# Mutating a helical minibinder against TsaE

The binder covers a patch of strands, loops and helix on TsaE, the tRNA threonylcarbamoyladenosine biosynthesis protein from Gammaproteobacteria. The surface mixes tyrosines, aliphatic side chains and accessible backbone with several acidic residues.

Target sequence: MNQSRTFEPADESGTMALGAELAELFAGGGIVYLSGDLGAGKTTLVRGLLRALGFSGRVKSPSYGLIESYTIDGRDIHHLDLYRLGHGEEIAYLGLEDLLSQDSLLLVEWPERGEGWLPAPDWRVRIDDRAGGGRSITVQQTKESTQSA

Starting binder, 64 residues: QSLADLRRMYRFAVRHFLRQREYVEFRLRSGGGVSPEDVERWFEVLANRFERVEELAAEIEAAQ

Modelled complex:
Amino acid sequence: MNQSRTFEPADESGTMALGAELAELFAGGGIVYLSGDLGAGKTTLVRGLLRALGFSGRVKSPSYGLIESYTIDGRDIHHLDLYRLGHGEEIAYLGLEDLLSQDSLLLVEWPERGEGWLPAPDWRVRIDDRAGGGRSITVQQTKESTQSA
Amino acid sequence: QSLADLRRMYRFAVRHFLRQREYVEFRLRSGGGVSPEDVERWFEVLANRFERVEELAAEIEAAQ
């Protein structure tokens, strides 16, 4: 099912609300690529999603540890930030095989930094600026596909 | 949290801590581009992950 939807939140509160909607969309688990410039709202979406699932703590992008993990009602959610990744081969140190389970959810910020080393996504979320202010956020379901060799 | 869940979380937390340690060792061995700030931040991550291991160990002990 290759569907694409576009949302236009006006501010941070709107982006948070979209994150909460994505919690329902991603209920089956999988891998989500989050793309957008620094400060575009990627972490805000993650925060909205986690709070909708019941997490009440602080949510920060894990740029130095690359991964922050959450267990909520027995479900694992892993937030990755590859912004400071030097080389894609460093992904071998993340232990992705430990992160992937039947219903786990991986949320990957800056996935382009891991190109060639990351598993194929089930979803792509792209955040762009709008000319009049706010954001344009495209959510695309991707088919399971072999990465180009 | 069931005891089975706590033990699963504990095993993950241990691996998670060990993965960060390996990553830091790799970055330090590779040289080039490592600032004092990078080292400080990586050690903060290590400390936080070890604290999580300790928390889960204590919860398991209390549940037994």
């Amino acid at each position: 099912m290759n569907q694409s939807r576009t949302f236009e939140p006006a501010d941070e509160s709107g982006t948070m609300a979209l994150g909460a909607e994505l919690a329902e969309l991603f209920a089956g688990g999988g891998i989500v690529y989050l793309s957008g410039d620094l400060g575009a709202g990627k972490t805000t979406l993650v925060r909205g999603l986690l709070r909708a699932l019941g997490f009440s703590g602080r949510v920060k992008s894990p740029s130095y540890g690359l991964i922050e993990s959450y267990t909520i009602d027995g479900r694992d959610i892993h937030h990755l930030d590859l912004y400071r990744l030097g080389h894609g081969e460093e992904i071998a140190y993340l232990g992705l095989e430990d992160l992937l389970s039947q219903d786990s959810l991986l949320l990957v910020e800056w996935p382009e930094r891991g190109e060639g080393w990351l598993p194929a996504p089930d979803w792509r979320v792209r955040i762009d600026d709008r000319a009049g202010g706010g954001r344009s956020i495209t959510v695309q379901q991707t088919k399971e596909s072999t990465q180009s060799a | 949290q069931s005891l089975a869940d706590l033990r699963r979380m504990y095993r993950f937390a241990v691996r998670h801590f060990l993965r960060q340690r390996e990553y830091v060792e790799f970055r330090l061995r590779s040289g080039g581009g490592v600032s004092p700030e990078d080292v400080e931040r990586w050690f903060e991550v290590l400390a936080n992950r070890f604290e999580r291991v300790e928390e889960l160990a204590a919860e398991i002990e209390a549940a037994q």

Binder helix 1 runs from target T71 and D76, past H78 and L99, to E90 and Y93. Helix 2 meets the target loop at Y64 and G65. Every structure and binding outcome here is a computational prediction, not a measurement. Each step mutates the best design so far, and its mutations carry forward only where stated.

## 1. Q1→P and V45→I

Binder Q1 has no steady partner, while V45 in helix 2 rests on target G65. If both mutations are made, the binder is predicted to bind far worse. The variant cannot be placed reliably on the target, so contacts offer no explanation.

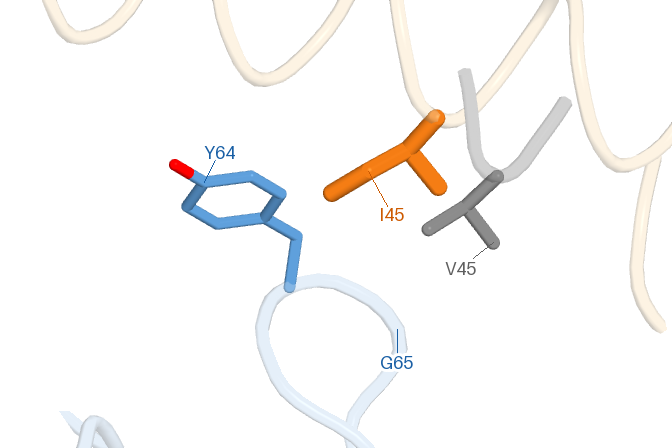
V45→I near target Y64 and G65, with the old side chain in gray, the new one in orange and target residues in blue. Here and below, any dashes link polar atoms that lie close in one sampled model; some don't hold up in repeat predictions, and the text doesn't count them.

## 2. V45→I

The valine against target G65 now changes alone. Looking at V45→I, the predicted binding verdict is strongly unfavorable. I45 lies against target Y64, and binder W42 loses its contact with that ring. In this pose, isoleucine may disturb how helix 2 sits on the loop.

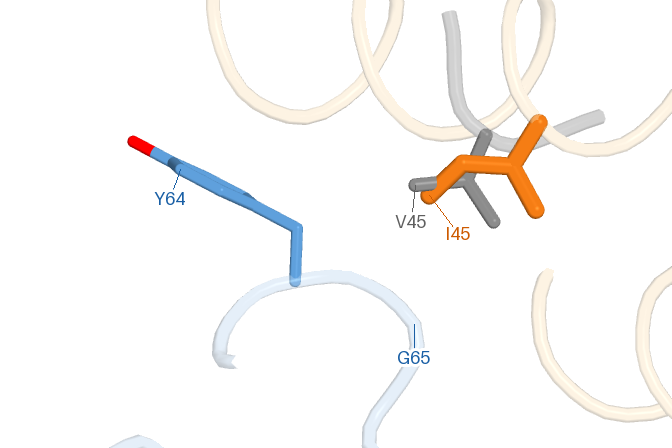
V45→I beside target Y64 and G65.

## 3. Q20→A and I60→V

Q20 in helix 1 grazes target Y64 and G65, and I60 in helix 2 has no lasting target contact. The double variant should bind much less tightly than the best design so far. No dependable pose emerges, and the sparse original contacts do not explain the loss.

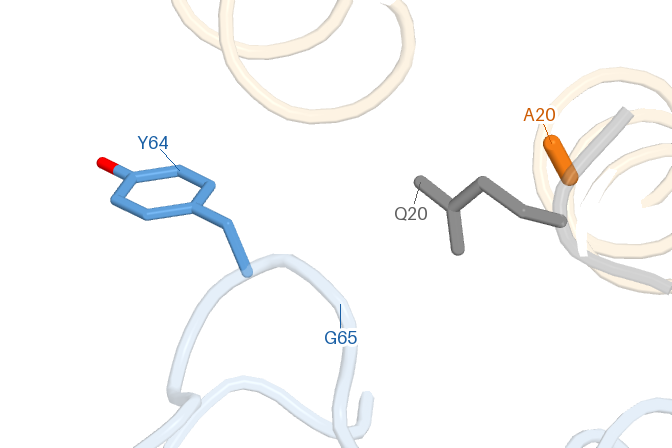
Q20→A near target Y64 and G65, with the variant laid onto the earlier design's pose.

## 4. R8→K

R8 in helix 1 forms a salt bridge with target D76. Swap in lysine and the modelled binder ends up much weaker. K8 hardly reaches target D76, and binder M9 leaves target T71, although binder D38 gains a hydrogen bond to target Y64. Since the charge is unchanged, arginine's reach and broad guanidinium group probably matter.

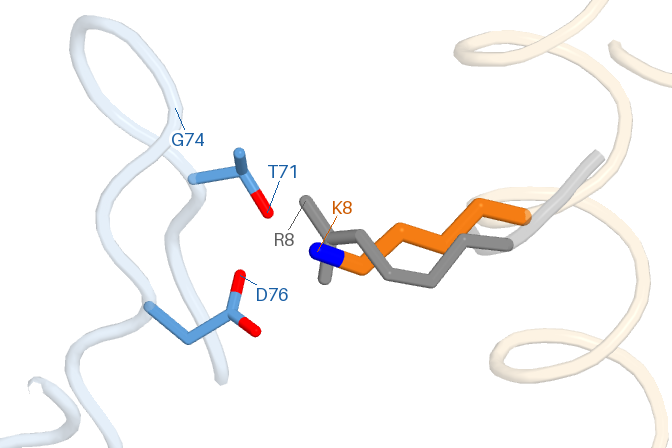
R8→K with target T71, G74 and D76.

## 5. F12→L

F12 in helix 1 sits against target S69, H78 and L99. If F12→L is made, the binder is expected to bind far better. L12 keeps only the H78 contact. Binder D5 now meets target T71 and hydrogen-bonds to the backbone of target D73, despite their like charges, while binder R19 loses target G95 and E97. The smaller leucine may let the start of helix 1 settle closer. F12→L carries forward.

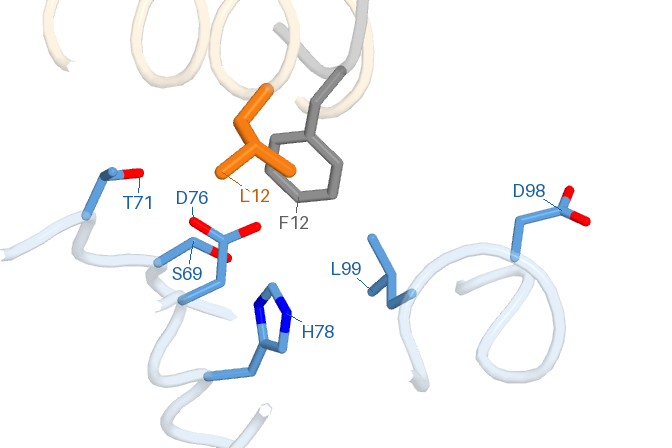
F12→L among target S69, T71, D76, H78, D98 and L99.

## 6. F26→R

F26, late in helix 1, lies against target E90 and Y93. For F26→R, the computed binding verdict is neutral. R26 rests on target Y93 and hydrogen-bonds to it. The start of helix 1 gains contacts, but binder R19 loses its salt bridge to target D98, and binder Y23 loses its packing with target L66 and hydrogen bond to E90. These changes may cancel out.

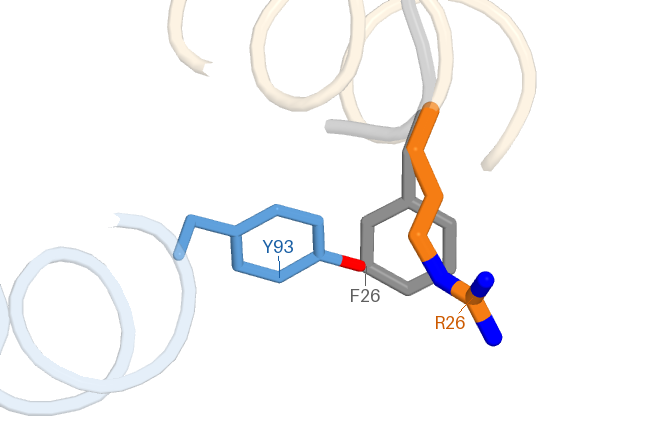
F26→R at target Y93, with the old binder laid onto the new pose.

## 7. F26→R and W42→F

Binder F26 contacts target E90 and Y93, and W42 in helix 2 leans on target Y64. This variant should bind less tightly than the best design so far. R26 again bonds to target Y93, and F42 still meets target Y64. Since F26→R alone is neutral, W42→F is the likely cost, perhaps because its smaller ring covers the tyrosine less well.

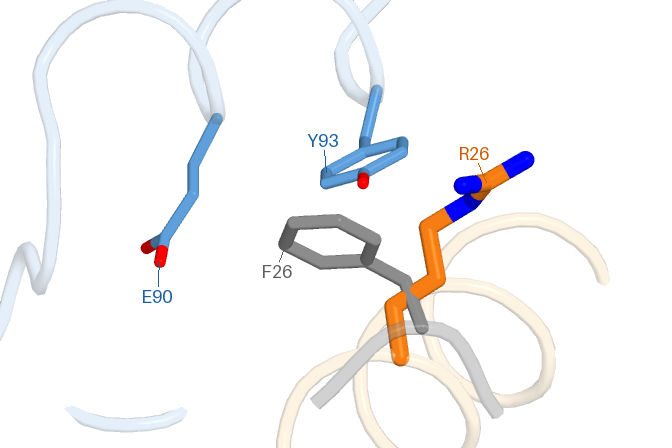
F26→R beside target E90 and Y93.

## 8. D5→T and D38→W

Binder D5 touches target T71 and D73 and hydrogen-bonds to the D73 and G74 backbone. D38 in helix 2 packs against and hydrogen-bonds to target Y64. Swap in both mutations and the predicted result is a much weaker binder. Its placement is uncertain. Lost hydrogen bonds or the bulk of tryptophan could be responsible, but the pair cannot be separated.

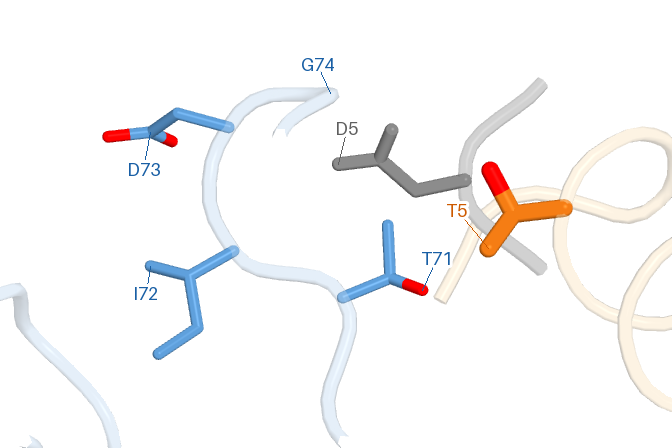
D5→T near target T71, I72, D73 and G74.

## 9. D38→M

Binder D38, hydrogen-bonded to target Y64, now changes alone. If it becomes methionine, the binder is predicted to bind about equally well. M38 only brushes Y64. Binder R19 also loses its bond to the target Y93 backbone, and binder F26 leaves target E90. The aspartate's hydrogen bond appears dispensable.

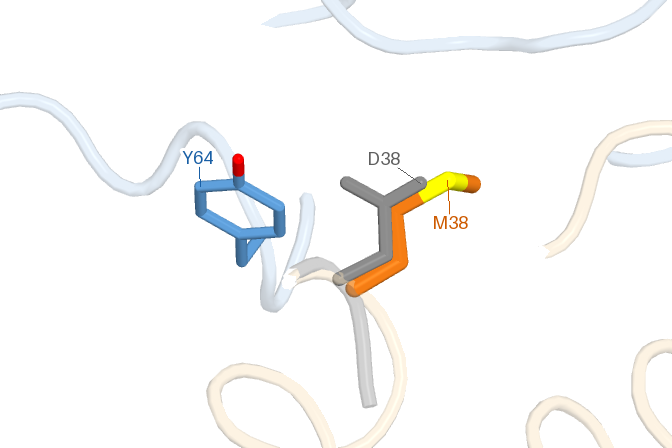
D38→M beside target Y64.

## 10. R15→D

R15 in helix 1 hydrogen-bonds to the backbone of target L94 and G95 and lies against L99. Looking at R15→D, the modelled binding verdict is neutral. D15 has no steady target contact, and the pose shifts. Binder Q1, D5 and M9 pick up target F55, I72 and Y70, respectively, which may offset the losses.

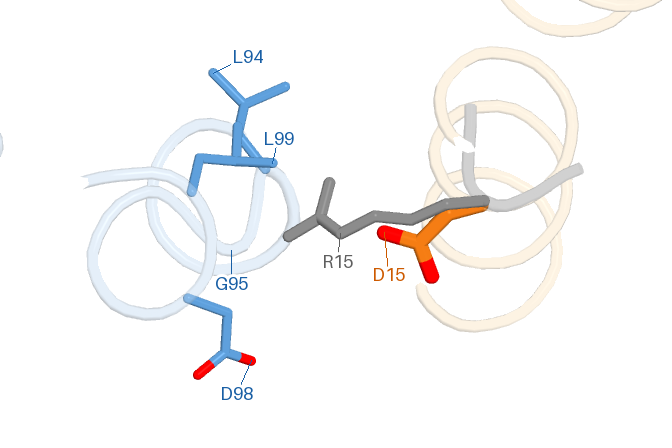
R15→D with target L94, G95, D98 and L99.

## 11. R41→V

R41 in helix 2 rests on target Y64. The R41→V variant should bind about as well as the best design so far. V41 keeps the contact, though binder V45 leaves target Y64 and G65. Touching this ring does not seem to require a positive charge.

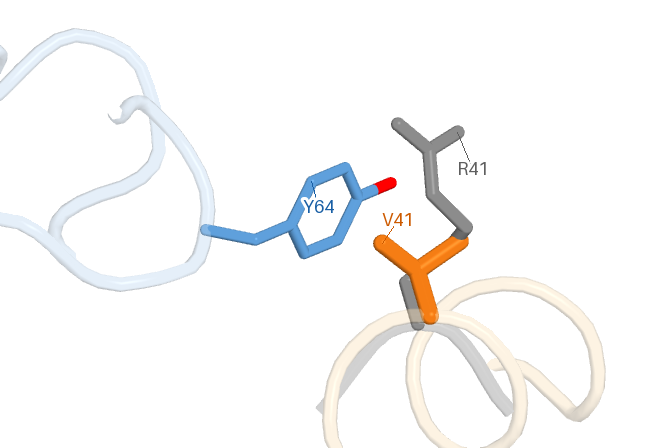
R41→V beside target Y64.

## 12. R49→I

R49 in helix 2 lies against target G65 and hydrogen-bonds to the G65 and I67 backbone. Swap in isoleucine and the binder is expected to end up far weaker. I49 scarcely reaches G65, and the pose shifts. Binder R8 and M9 gain contacts, but D5 loses its hold on target D73. A short side chain branched near its base may be unable to span the gap to the target.

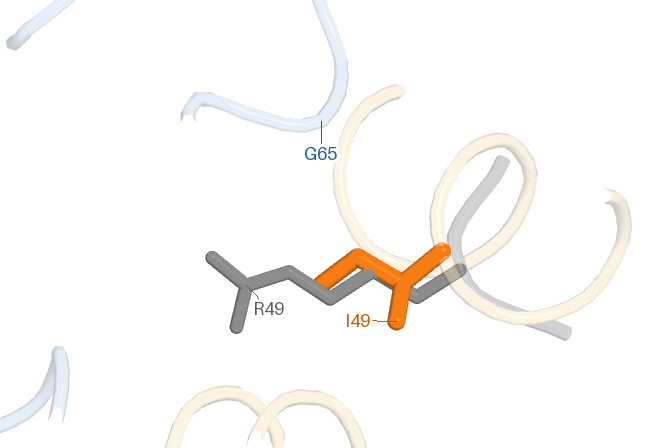
R49→I near target G65, with the old binder laid onto the new pose.

## 13. M9→Y

M9 in helix 1 sits on target T71. If M9→Y is made, the binder is predicted to bind far worse. Y9 hydrogen-bonds to target E68 instead. Farther along, binder R19 loses its bond to the target Y93 backbone, and binder Y23 and F26 leave target L66 and E90. The rigid ring may displace a helix that flexible methionine allows to lie flat.

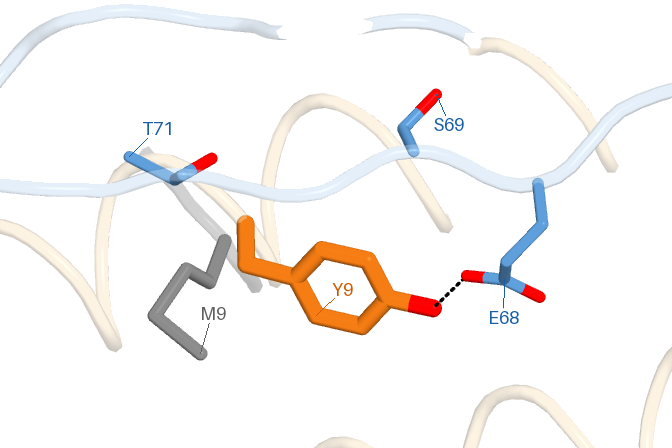
M9→Y with target E68, S69 and T71.

## 14. R15→L and E22→L

Binder R15 engages target L94, G95 and L99, while E22, also in helix 1, rests on target Y93. For this pair, the predicted binding verdict is neutral. L15 only grazes target L99, and L22 keeps the Y93 contact. Binder R19 trades its backbone hydrogen bond for packing with target Y93 and G95, which may compensate for the missing arginine.

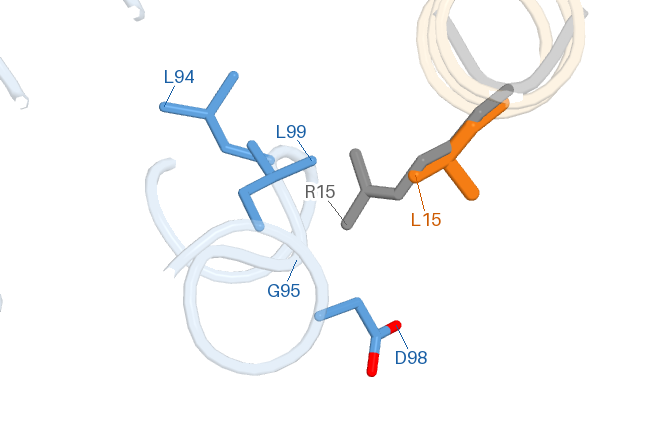
R15→L near target L94, G95, D98 and L99.

## 15. D5→K and R41→L

Binder D5 bonds to the target D73 and G74 backbone, close to D73's negative charge, and binder R41 touches target Y64. The variant should bind much less tightly than the best design so far. L41 retains the Y64 contact, but K5 only skims target T71 and D73. Binder R8 and L12 lose their packing with target T71 and H78. The contacts suggest that backbone bonding at position 5 matters more than charge matching, though neither mutation is isolated.

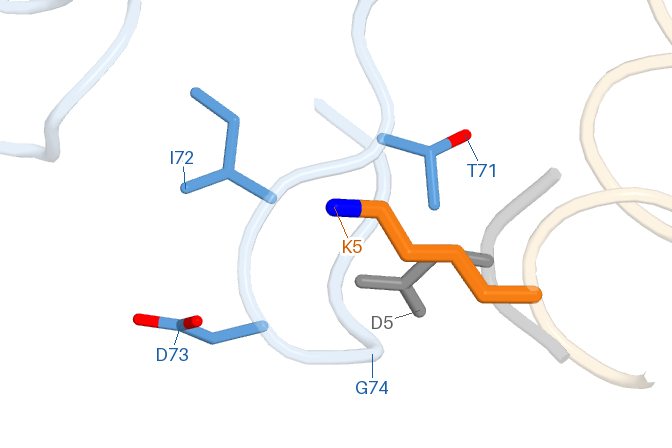
D5→K beside target T71, I72, D73 and G74.

## 16. R15→T

Binder R15 reaches target L99 and the L94 and G95 backbone. Swap in threonine and the modelled binder ends up weaker. T15 has no lasting partner, and binder R19, F26 and D38 each give up an interaction. Losing arginine's contacts cannot alone explain this, since aspartate and leucine (with E22→L) are tolerated. Threonine's branched shape may sit poorly in the helix.

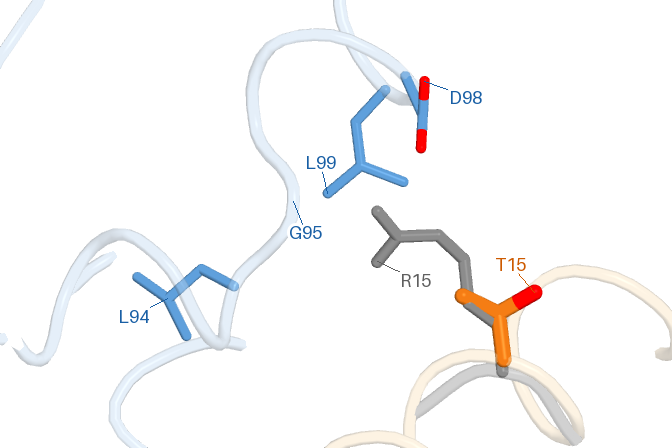
R15→T with target L94, G95, D98 and L99.

## 17. F26→A and R49→M

Binder F26 covers target E90 and Y93, and binder R49 bonds to the target G65 and I67 backbone. If both mutations are made, the binder is predicted to bind better. A26 just brushes target Y93, while M49 settles against target L66. The pose shifts: binder M9 gains target F55 and Y70, and binder Y23 gives up target L66 and its hydrogen bond to E90.

Less bulk at 26 and a flexible nonpolar chain at 49 may together allow this new seating, but neither can take the credit alone. Both carry forward.

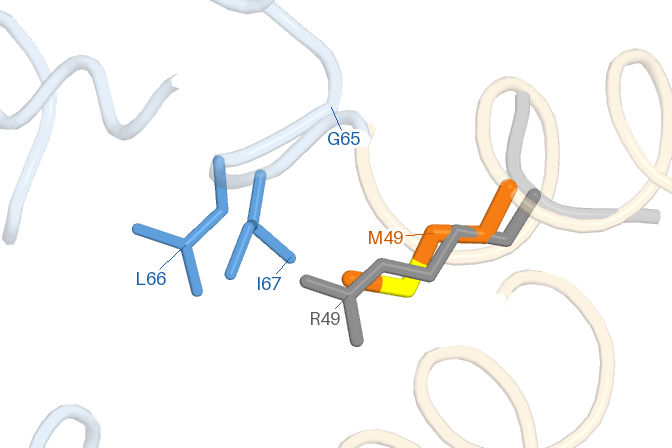
R49→M near target G65, L66 and I67, with the old binder laid onto the new pose.

## 18. R41→Q and V45→F

In the shifted pose, binder R41 lies against target R84 and L85, bonds to the R84 backbone and forms a salt bridge with E90. Binder V45 sits on target G65. Looking at both mutations, the computed binding verdict is neutral. Q41 bonds to the backbone of target R84 and G86, and F45 spreads across target Y64, G65, L66 and R84. This broader packing may balance the loss of the salt bridge and of binder Q20's hydrogen bond to target E90.

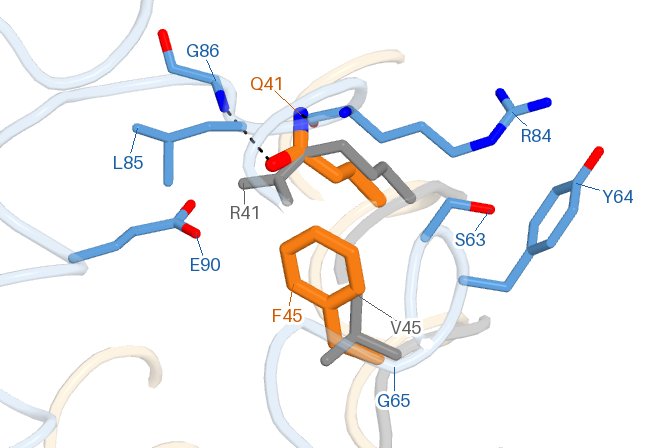
V45→F and R41→Q among target Y64, G65, R84, L85, G86 and E90.

## The final design

The best design overall carries F12→L, F26→A and R49→M. It is predicted to bind far better than the start, with a confidently modelled interface.

Final sequence: QSLADLRRMYRLAVRHFLRQREYVEARLRSGGGVSPEDVERWFEVLANMFERVEELAAEIEAAQ

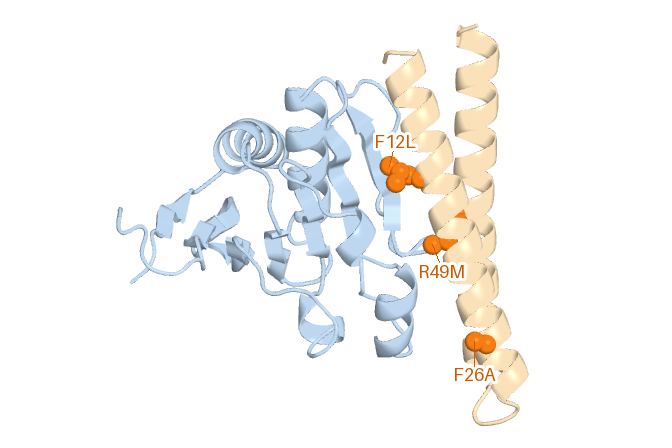
The final complex, with the target in pale blue, the binder in pale orange and side chains that differ from the start as orange spheres.

## What this target wants from a binder

The predictions favor a close fit at the start of helix 1. That means aspartate at binder position 5 for the target D73 and G74 backbone, arginine at 8 for target D76, flexible methionine at 9 for target F55, Y70 and T71, and leucine at 12 for target S69 and H78. Farther along, binder H16, R19 and Y23 engage target residues including I67, E90, Y93 and D98, though no step tests them.

On helix 2, the predictions favor tryptophan over phenylalanine at 42, and methionine at 49 against target L66 when paired with alanine at 26 in helix 1. Binder E44, E51 and R52, also untested, form salt bridges with target R84, K60 and E68. Binder positions 15, 22, 38 and 41 accept some substitutions without a predicted gain.

The predictions argue against lysine at 8, aromatic rings at 9 and 12, threonine at 15 and isoleucine at 45 or 49. Replacing D5 also looks risky, although that evidence comes only from paired mutations. Overall, they favor side chains whose reach and shape let both helices settle onto the surface, more than simple matching of the target's negative charge.